# Antibody side chains at the surface of an RNA polymerase alpha domain

The target was a protein from an unclassified Sporosarcina, annotated as containing an RNA polymerase alpha subunit C-terminal domain. Its site spanned helices and loops in which numerous glutamates lay among nonpolar side chains. The binder was an antibody Fv, numbered here sequentially along each chain.

Target sequence: MTNHTIIRFDKEKYLQEPIEMLELSVRLTKILKKNDIHTLEDLITKDTFELEGTGPVFRKELEEVIYEIKLEVNK

Starting Fv: VH: EVQLQQSGAELVRPGALVKLSCKASGFTVTDYRIHWVKQRPEQGLEWIGRINAEFGTIIYDPKFQGKASITADTSSNTAYLQLSSLTSEDTAVYYCARRGLPLRARALDYWGQGTSVTVSS VL: DIQMTQSPASLSVSVGETVTITCRASENINNALAWYQQKQGKSPQLLVYAASNLADGVPSRFSGSGSGTQYSLKINSLQSEDFGNYYCQHVPYGGPWTFGGGTKLEIK

Backbone model:
């Protein structure tokens, strides 16, 4: 028996999750939705470069979350 | 096998500084977030903060800003918690824990055994 | 910061009974909630993630439910090994992460 938690992972369902499930900051979430980014799939496939209203802190948070989503789906 | 091995118990004086270690095996600290949790004797769990060693970013609970300093050494696959200006309120067991993947399953899925810190005059 | 109010603070019950522990968030947390069990002298262990998903190896007598601001952990047919402390936790992507105050479950 393994000691780790195994999460049953369905990539298609995961990528369809709304971005609200991440619980990013309210302001960043509003910026993303204004730019037609509503799902995790949108986050990793659409252009998020230099979104208006984002400063260095928001861009770093966004960069981190996108990196993690890509890492997970490419495994 | 995933493990988080923490350093041994500390007995320290008020005003001192202590640095606790959390060595990961079975995964890399760059791929998973390492969190730190405090538990005073007979009390509940308090979240201290976490480090993203890949990006070098750290988030603290405001209560621990200025008290705690979280770092990681990727070459040794080890995270650290430094506590400064120790008082009796810092007497606790300190746990490190890993946040699991994927992001929909955010939770602390593996925990170290804990390090007891006793601050006494 | 999100506040997590966990109740009851303690509970004394008999083996075979059904227990419900609740956790209330100060605002909608979108099911970003985990439950942990901590037995005396041991590290906490994950029971439930994403409000309702049982971690691997956790007995099926445990279940999580809820949405929005109200979440529950239910233990059916309580066993003697289930006594200890239980904690909920709000787990946003960023932070801070916030534990509930805990529930001490004692076997009568």

All structures and outcomes were computed rather than measured, with each effect obtained by comparing predicted interfaces. Each mutant was built on the running best and judged against it.

## CDR-H3 and its neighbours

Heavy-chain R104->N and Y110->G, together with light-chain D56->E, outperformed the starting design in silico. R104 had formed a salt bridge with target E17 and lain against Y14. The shorter asparagine hydrogen-bonded to E17 and touched both Y14 and M21, while the backbone of heavy-chain L103 gained a hydrogen bond to target Y14. A compact polar residue may have let the loop settle closer, although no swap was isolated. G110 gave up the contact with target N3, and E56 remained peripheral. All three swaps were carried forward.

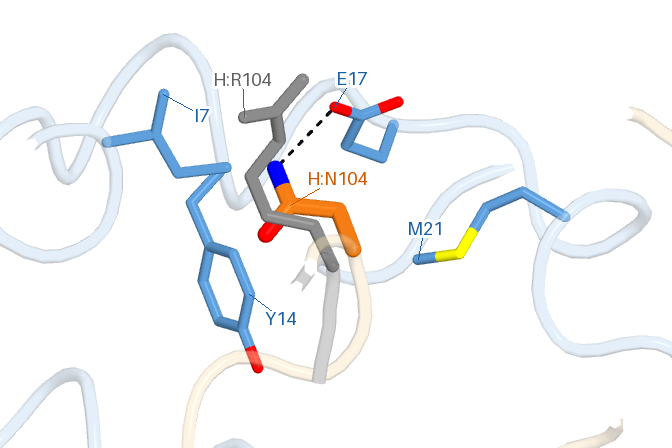
Heavy-chain R104->N beside target Y14, E17 and M21, with the old side chain gray, the new one orange and target residues blue. Only one of the repeated predictions is pictured each time, with dashes for its possible hydrogen bonds; some don't hold up in repeat predictions, and the text doesn't count them.

Pairing heavy-chain F55->V with L103->R produced a large predicted loss. F55, in CDR-H2, had covered target E63, E64 and Y67, while L103 had nestled among target Y14, L22, E68 and I69. The mutant could not be placed reliably, but valine would offer less surface and arginine would bring charge into a largely nonpolar patch.

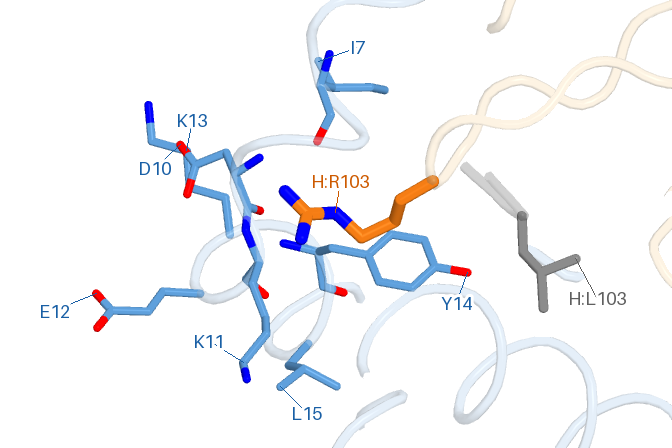
Heavy-chain L103->R, overlaid on the earlier pose, near target I7, K13 and Y14.

Computed binding fell sharply with heavy-chain R106->L and light-chain I29->Q. R106 had hydrogen-bonded to the backbone of target M21 and rested on L22; leucine, lacking a side-chain donor, made no lasting contact. The bond from heavy-chain L103 to target Y14 also vanished. Light-chain position 29 only grazed target E23 either way, making the arginine's removal the likelier cause.

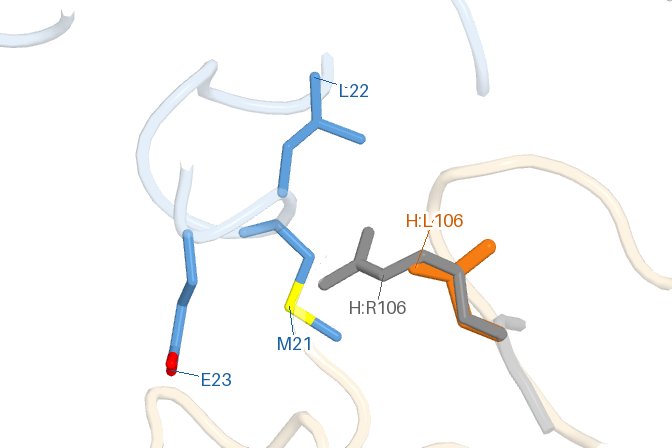
Heavy-chain R106->L beside target M21, L22 and E23.

Heavy-chain N52->R with R106->I was predicted to be strongly deleterious. No dependable pose emerged. Isoleucine could not reproduce the bond from R106 to the target M21 backbone, and arginine, despite its complementary charge, may have been too long to replace N52 as a partner for target E64.

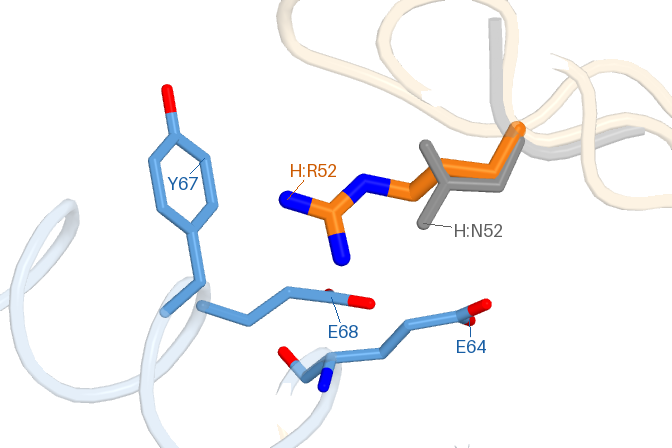
Heavy-chain N52->R, overlaid on the earlier pose, near target E64, Y67 and E68.

The mutant carrying heavy-chain L103->G and light-chain N30->D underperformed badly in silico, and its placement was uncertain. Glycine removed the side chain that had reached target Y14 and L22. N30, in CDR-L1, had hydrogen-bonded to target E23 and touched E20, so aspartate would probably have been repelled by both.

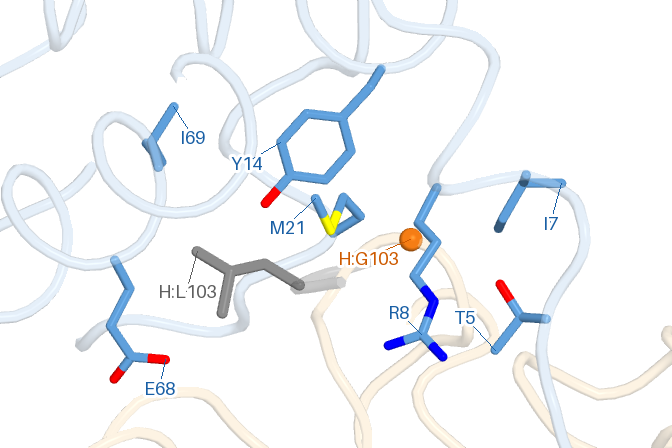
Heavy-chain L103->G, overlaid on the earlier pose, near target Y14, M21, E68 and I69.

## The light-chain loops and the heavy-chain rim

Heavy-chain D31->S, combined with light-chain A55->L and Y93->L, was predicted to weaken binding greatly. D31 had touched target L71, and A55 had no regular partner. Y93, in CDR-L3, had shared a backbone hydrogen bond with target L22, lain across L22, L24 and V65, and bonded to E68 and the backbone of E64 and V65. Leucine lacked its polar tip, but without a trustworthy pose the cause stayed open.

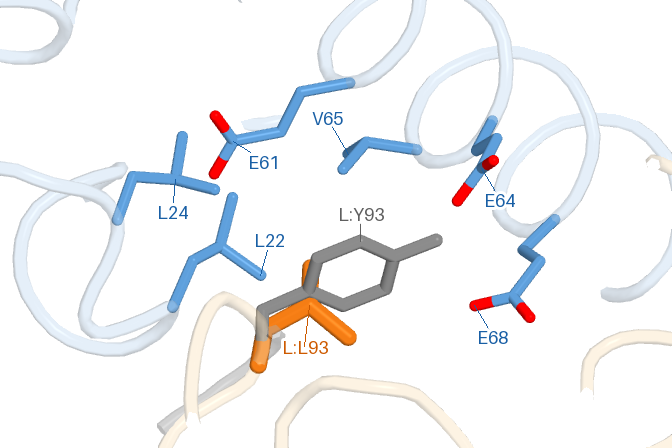
Light-chain Y93->L among target L22, L24, V65 and E68.

A large predicted loss followed heavy-chain D31->L with light-chain N30->D. The complex was again unresolved. Leucine might have suited target L71, the neighbour of D31, but the recurrence of aspartate near target E20 and E23 added to the suspicion of charge repulsion.

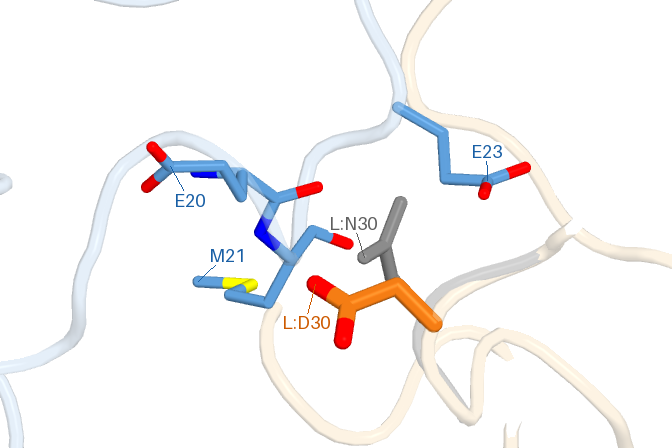
Light-chain N30->D, overlaid on the earlier pose, near target E20, M21 and E23.

With heavy-chain E54->G and L101->Y and light-chain I29->L, computed binding went down. Glycine gave up most of the contact with target Y67, and light-chain position 29 stayed marginal. Tyrosine lay against target E72 and K75, which L101 had only brushed, but heavy-chain L103 lost its hold on target E68 and I69 and its bond to Y14. The larger ring may have gained rim contacts at the expense of central ones.

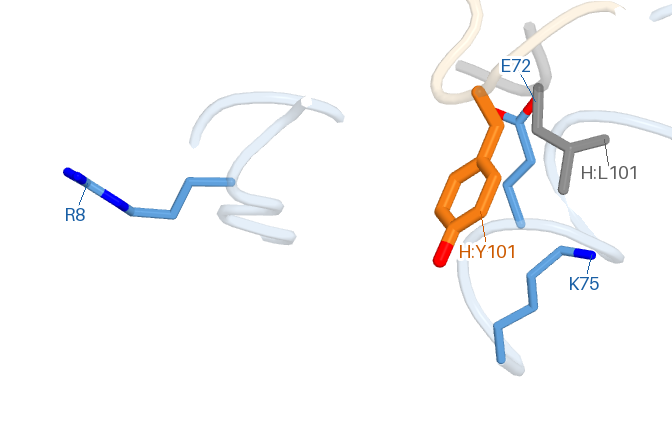
Heavy-chain L101->Y beside target R8, E72 and K75.

Heavy-chain P102->L and the reverting swap N104->R fell far behind the running best in silico. Leucine touched target F9, whereas proline had touched E72. Arginine recovered the salt bridge with target E17 but approached the like-charged K13, and the bond from heavy-chain L103 to target Y14 disappeared. Either that repulsion or the loss of proline's rigidity could have unsettled the loop.

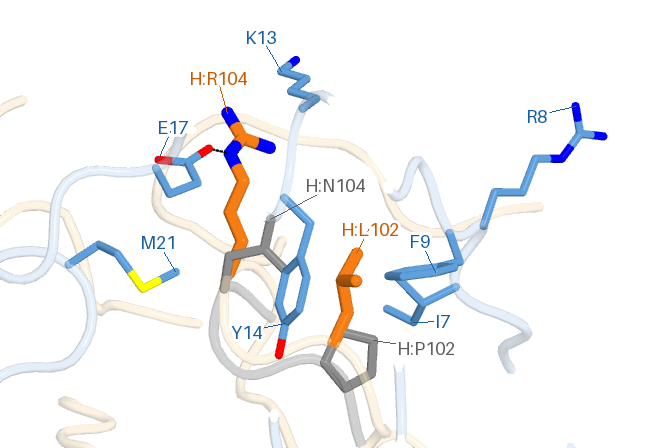
Heavy-chain P102->L and N104->R near target F9, K13, Y14, E17 and M21.

Heavy-chain N52->L with light-chain Y93->F was predicted to be highly deleterious. Both swaps removed hydrogen-bonding groups: the amide that had engaged target E64 and the hydroxyl of a tyrosine that had bonded to E68. The prediction gave no credible arrangement, so their separate costs were unknown.

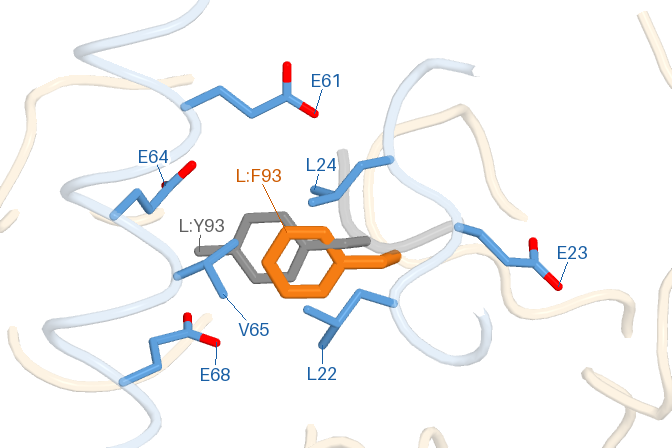
Light-chain Y93->F among target L22, L24, E64, V65 and E68.

## The surroundings of target E68

Heavy-chain R33->S and light-chain Y49->V yielded a predicted gain. Serine abandoned a salt bridge with target E68, although heavy-chain R99 still supplied one, and valine kept the framework contact with target I7. Heavy-chain Y32 gained a hydrogen bond to target K75, N52 settled against target E64, and the F55 backbone bonded to target K60. Smaller side chains may have allowed a better seating, though some other contacts lapsed. Both swaps entered the running best.

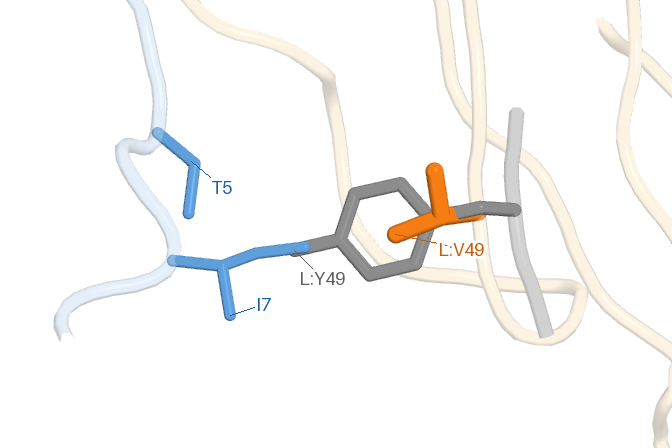
Light-chain Y49->V beside target T5 and I7.

Computed binding dropped steeply when heavy-chain R99->N and P102->S were joined by light-chain P92->S. The swaps removed the remaining salt bridge to target E68 and two prolines, P102 against target F9, Y14 and E72, and P92 against target E23. Lost charge pairing and looser loops were both plausible causes, but no pose was firm enough to inspect.

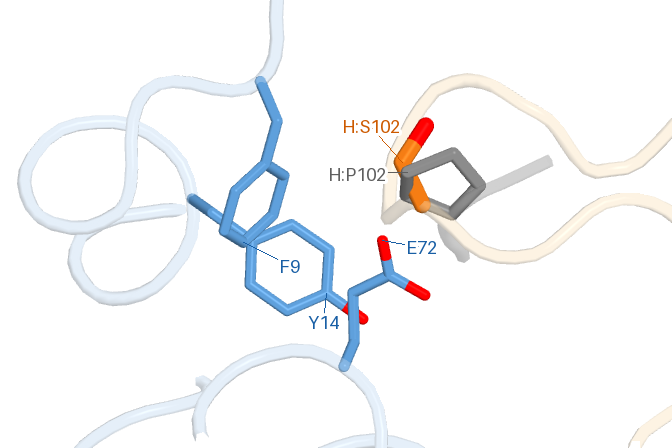
Heavy-chain P102->S, overlaid on the earlier pose, near target F9, Y14 and E72.

Heavy-chain R106->D with light-chain H90->W and Y93->H underperformed by a wide margin in silico. The binding mode was indeterminate. Aspartate could not donate hydrogen bonds to the backbone of target M21 and L22 as R106 had. Tryptophan may have crowded target E23, the hydrogen-bond partner of H90, and histidine shortened the reach of Y93 toward target E68.

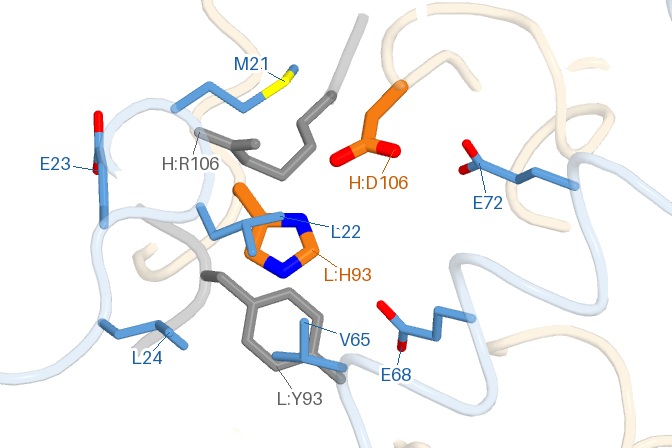
Light-chain Y93->H and heavy-chain R106->D near target M21, L22, E23 and E68.

For heavy-chain L103->Y with light-chain Y93->N, the predicted loss was large. Both original residues had touched target L22 and E68. Tyrosine may have been too bulky for the leucine's place, and asparagine offered less surface than Y93, but the poorly defined complex could not distinguish these explanations.

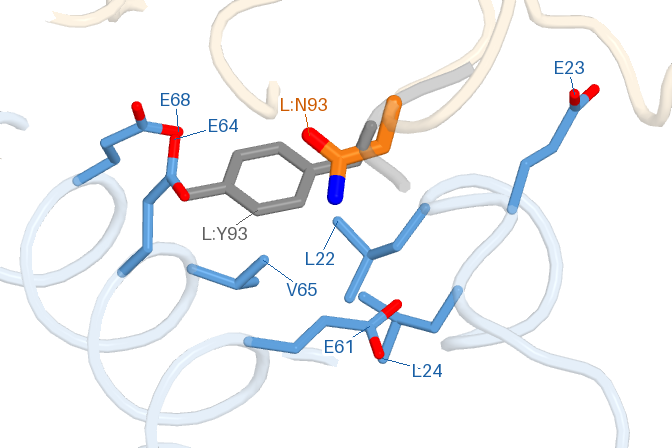
Light-chain Y93->N among target L22, E23, V65 and E68.

Heavy-chain E54->G with light-chain Y93->E was predicted to strengthen binding. Glycine again largely released target Y67. Glutamate shed most of the tyrosine's contacts and sat near the like-charged target E68, so side-chain chemistry did not explain the gain. Its backbone, however, now bonded to target E23 as well as L22, and light-chain N30 gained a hydrogen bond to E23. Better backbone pairing may have contributed, as may removing the charge of heavy-chain E54 near an acidic helix, although that swap had also appeared in a losing mutant. Both swaps were retained.

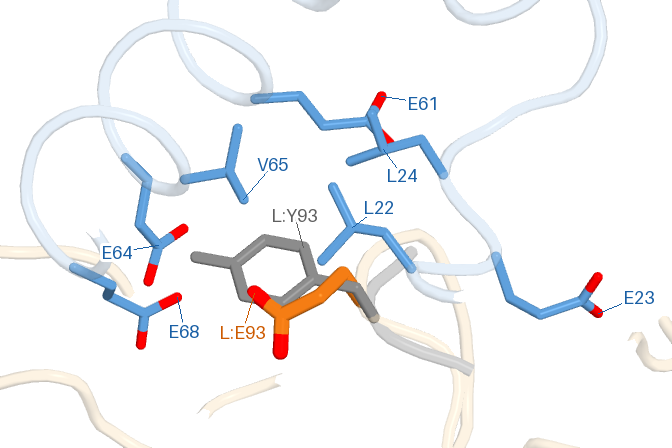
Light-chain Y93->E among target L22, E23 and E68.

## The patches at target Y14 and Y67

Heavy-chain N104->F with light-chain N28->K sent computed binding far down. Phenylalanine touched target I7, Y14 and M21 but lost the hydrogen bond to E17, and lysine lost the faint contact with target E23. Heavy-chain P102 and L103 both left target Y14. New bonds to target E72 did not compensate, suggesting that the ring had displaced CDR-H3.

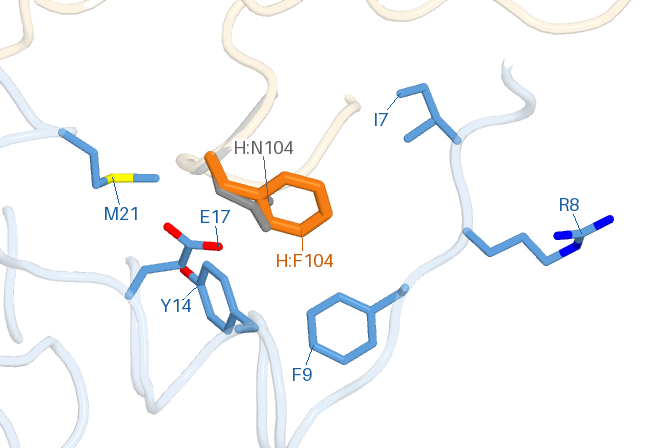
Heavy-chain N104->F near target I7, Y14, E17 and M21.

Heavy-chain F55->Q and P102->I were together predicted to weaken binding severely, leaving no convincing pose. Glutamine replaced the ring spanning target E63, E64 and Y67. Isoleucine stayed nonpolar opposite target F9 and Y14 but could not constrain the backbone as proline had.

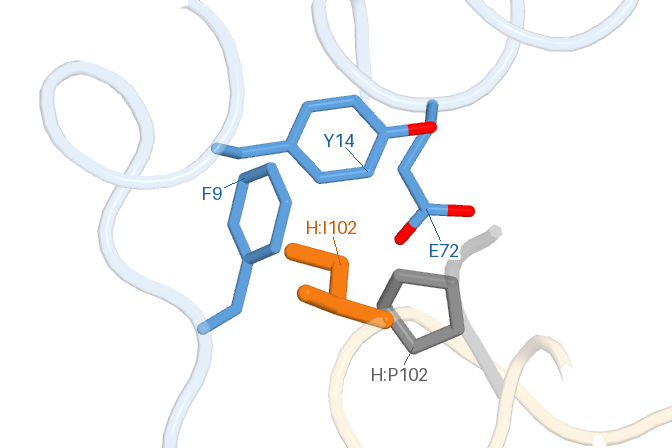
Heavy-chain P102->I, overlaid on the earlier pose, near target F9, Y14 and E72.

The combination of heavy-chain F55->I and light-chain L54->K gave a large predicted loss. Its geometry was unreliable. Lysine put a charge where L54 had touched target H4, while isoleucine, like valine and glutamine before it, lacked the flat face that F55 had presented along the helix bearing target Y67.

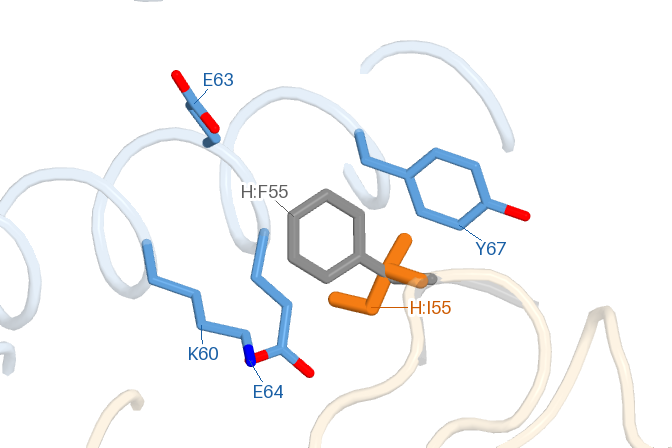
Heavy-chain F55->I, overlaid on the earlier pose, near target K60, E63, E64 and Y67.

## The interface as a whole

The best design overall carried heavy-chain R33->S, E54->G, R104->N and Y110->G, with light-chain Y49->V, D56->E and Y93->E. It far outperformed the starting design in silico, and its interface was predicted with confidence.

Final Fv: VH: EVQLQQSGAELVRPGALVKLSCKASGFTVTDYSIHWVKQRPEQGLEWIGRINAGFGTIIYDPKFQGKASITADTSSNTAYLQLSSLTSEDTAVYYCARRGLPLNARALDGWGQGTSVTVSS VL: DIQMTQSPASLSVSVGETVTITCRASENINNALAWYQQKQGKSPQLLVVAASNLAEGVPSRFSGSGSGTQYSLKINSLQSEDFGNYYCQHVPEGGPWTFGGGTKLEIK

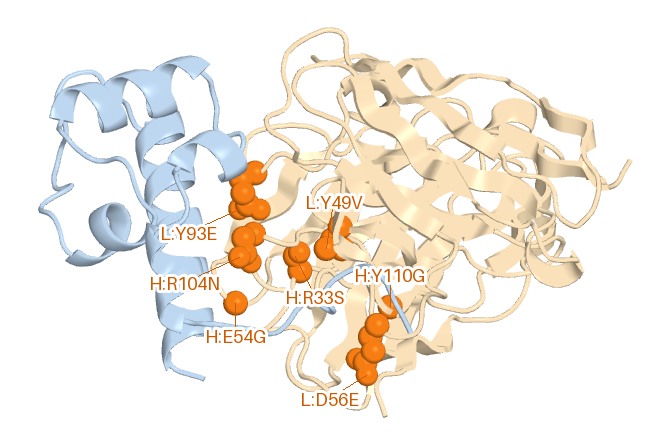
The final complex, with the target pale blue, the binder pale orange and side chains that differ from the start as orange spheres.

Because swaps always came in groups, the preferences at single positions remained inferences. On the heavy chain, the predictions favored a rigid P102, a nonpolar L103 and a small, polar N104 around target Y14, with R106 bonding to the backbone of target M21 and L22. Along the acidic helix they favored an aromatic F55 against target Y67, hydrogen bonds from heavy-chain N52 and T57 to target E64, and heavy-chain R99 opposite target E68. On the light chain, they favored the donors N30 and H90 beside target E23 and backbone pairing from position 93, where glutamate or tyrosine served but leucine, phenylalanine, histidine and asparagine appeared only in losing mutants.

The predictions argued against aspartate at light-chain position 30, added bulk at heavy-chain positions 101 to 104, and replacing heavy-chain F55, L103 or R106. Despite the site's acidity, they favored well-placed hydrogen bonds and a closely seated CDR-H3 over simply adding positive charge.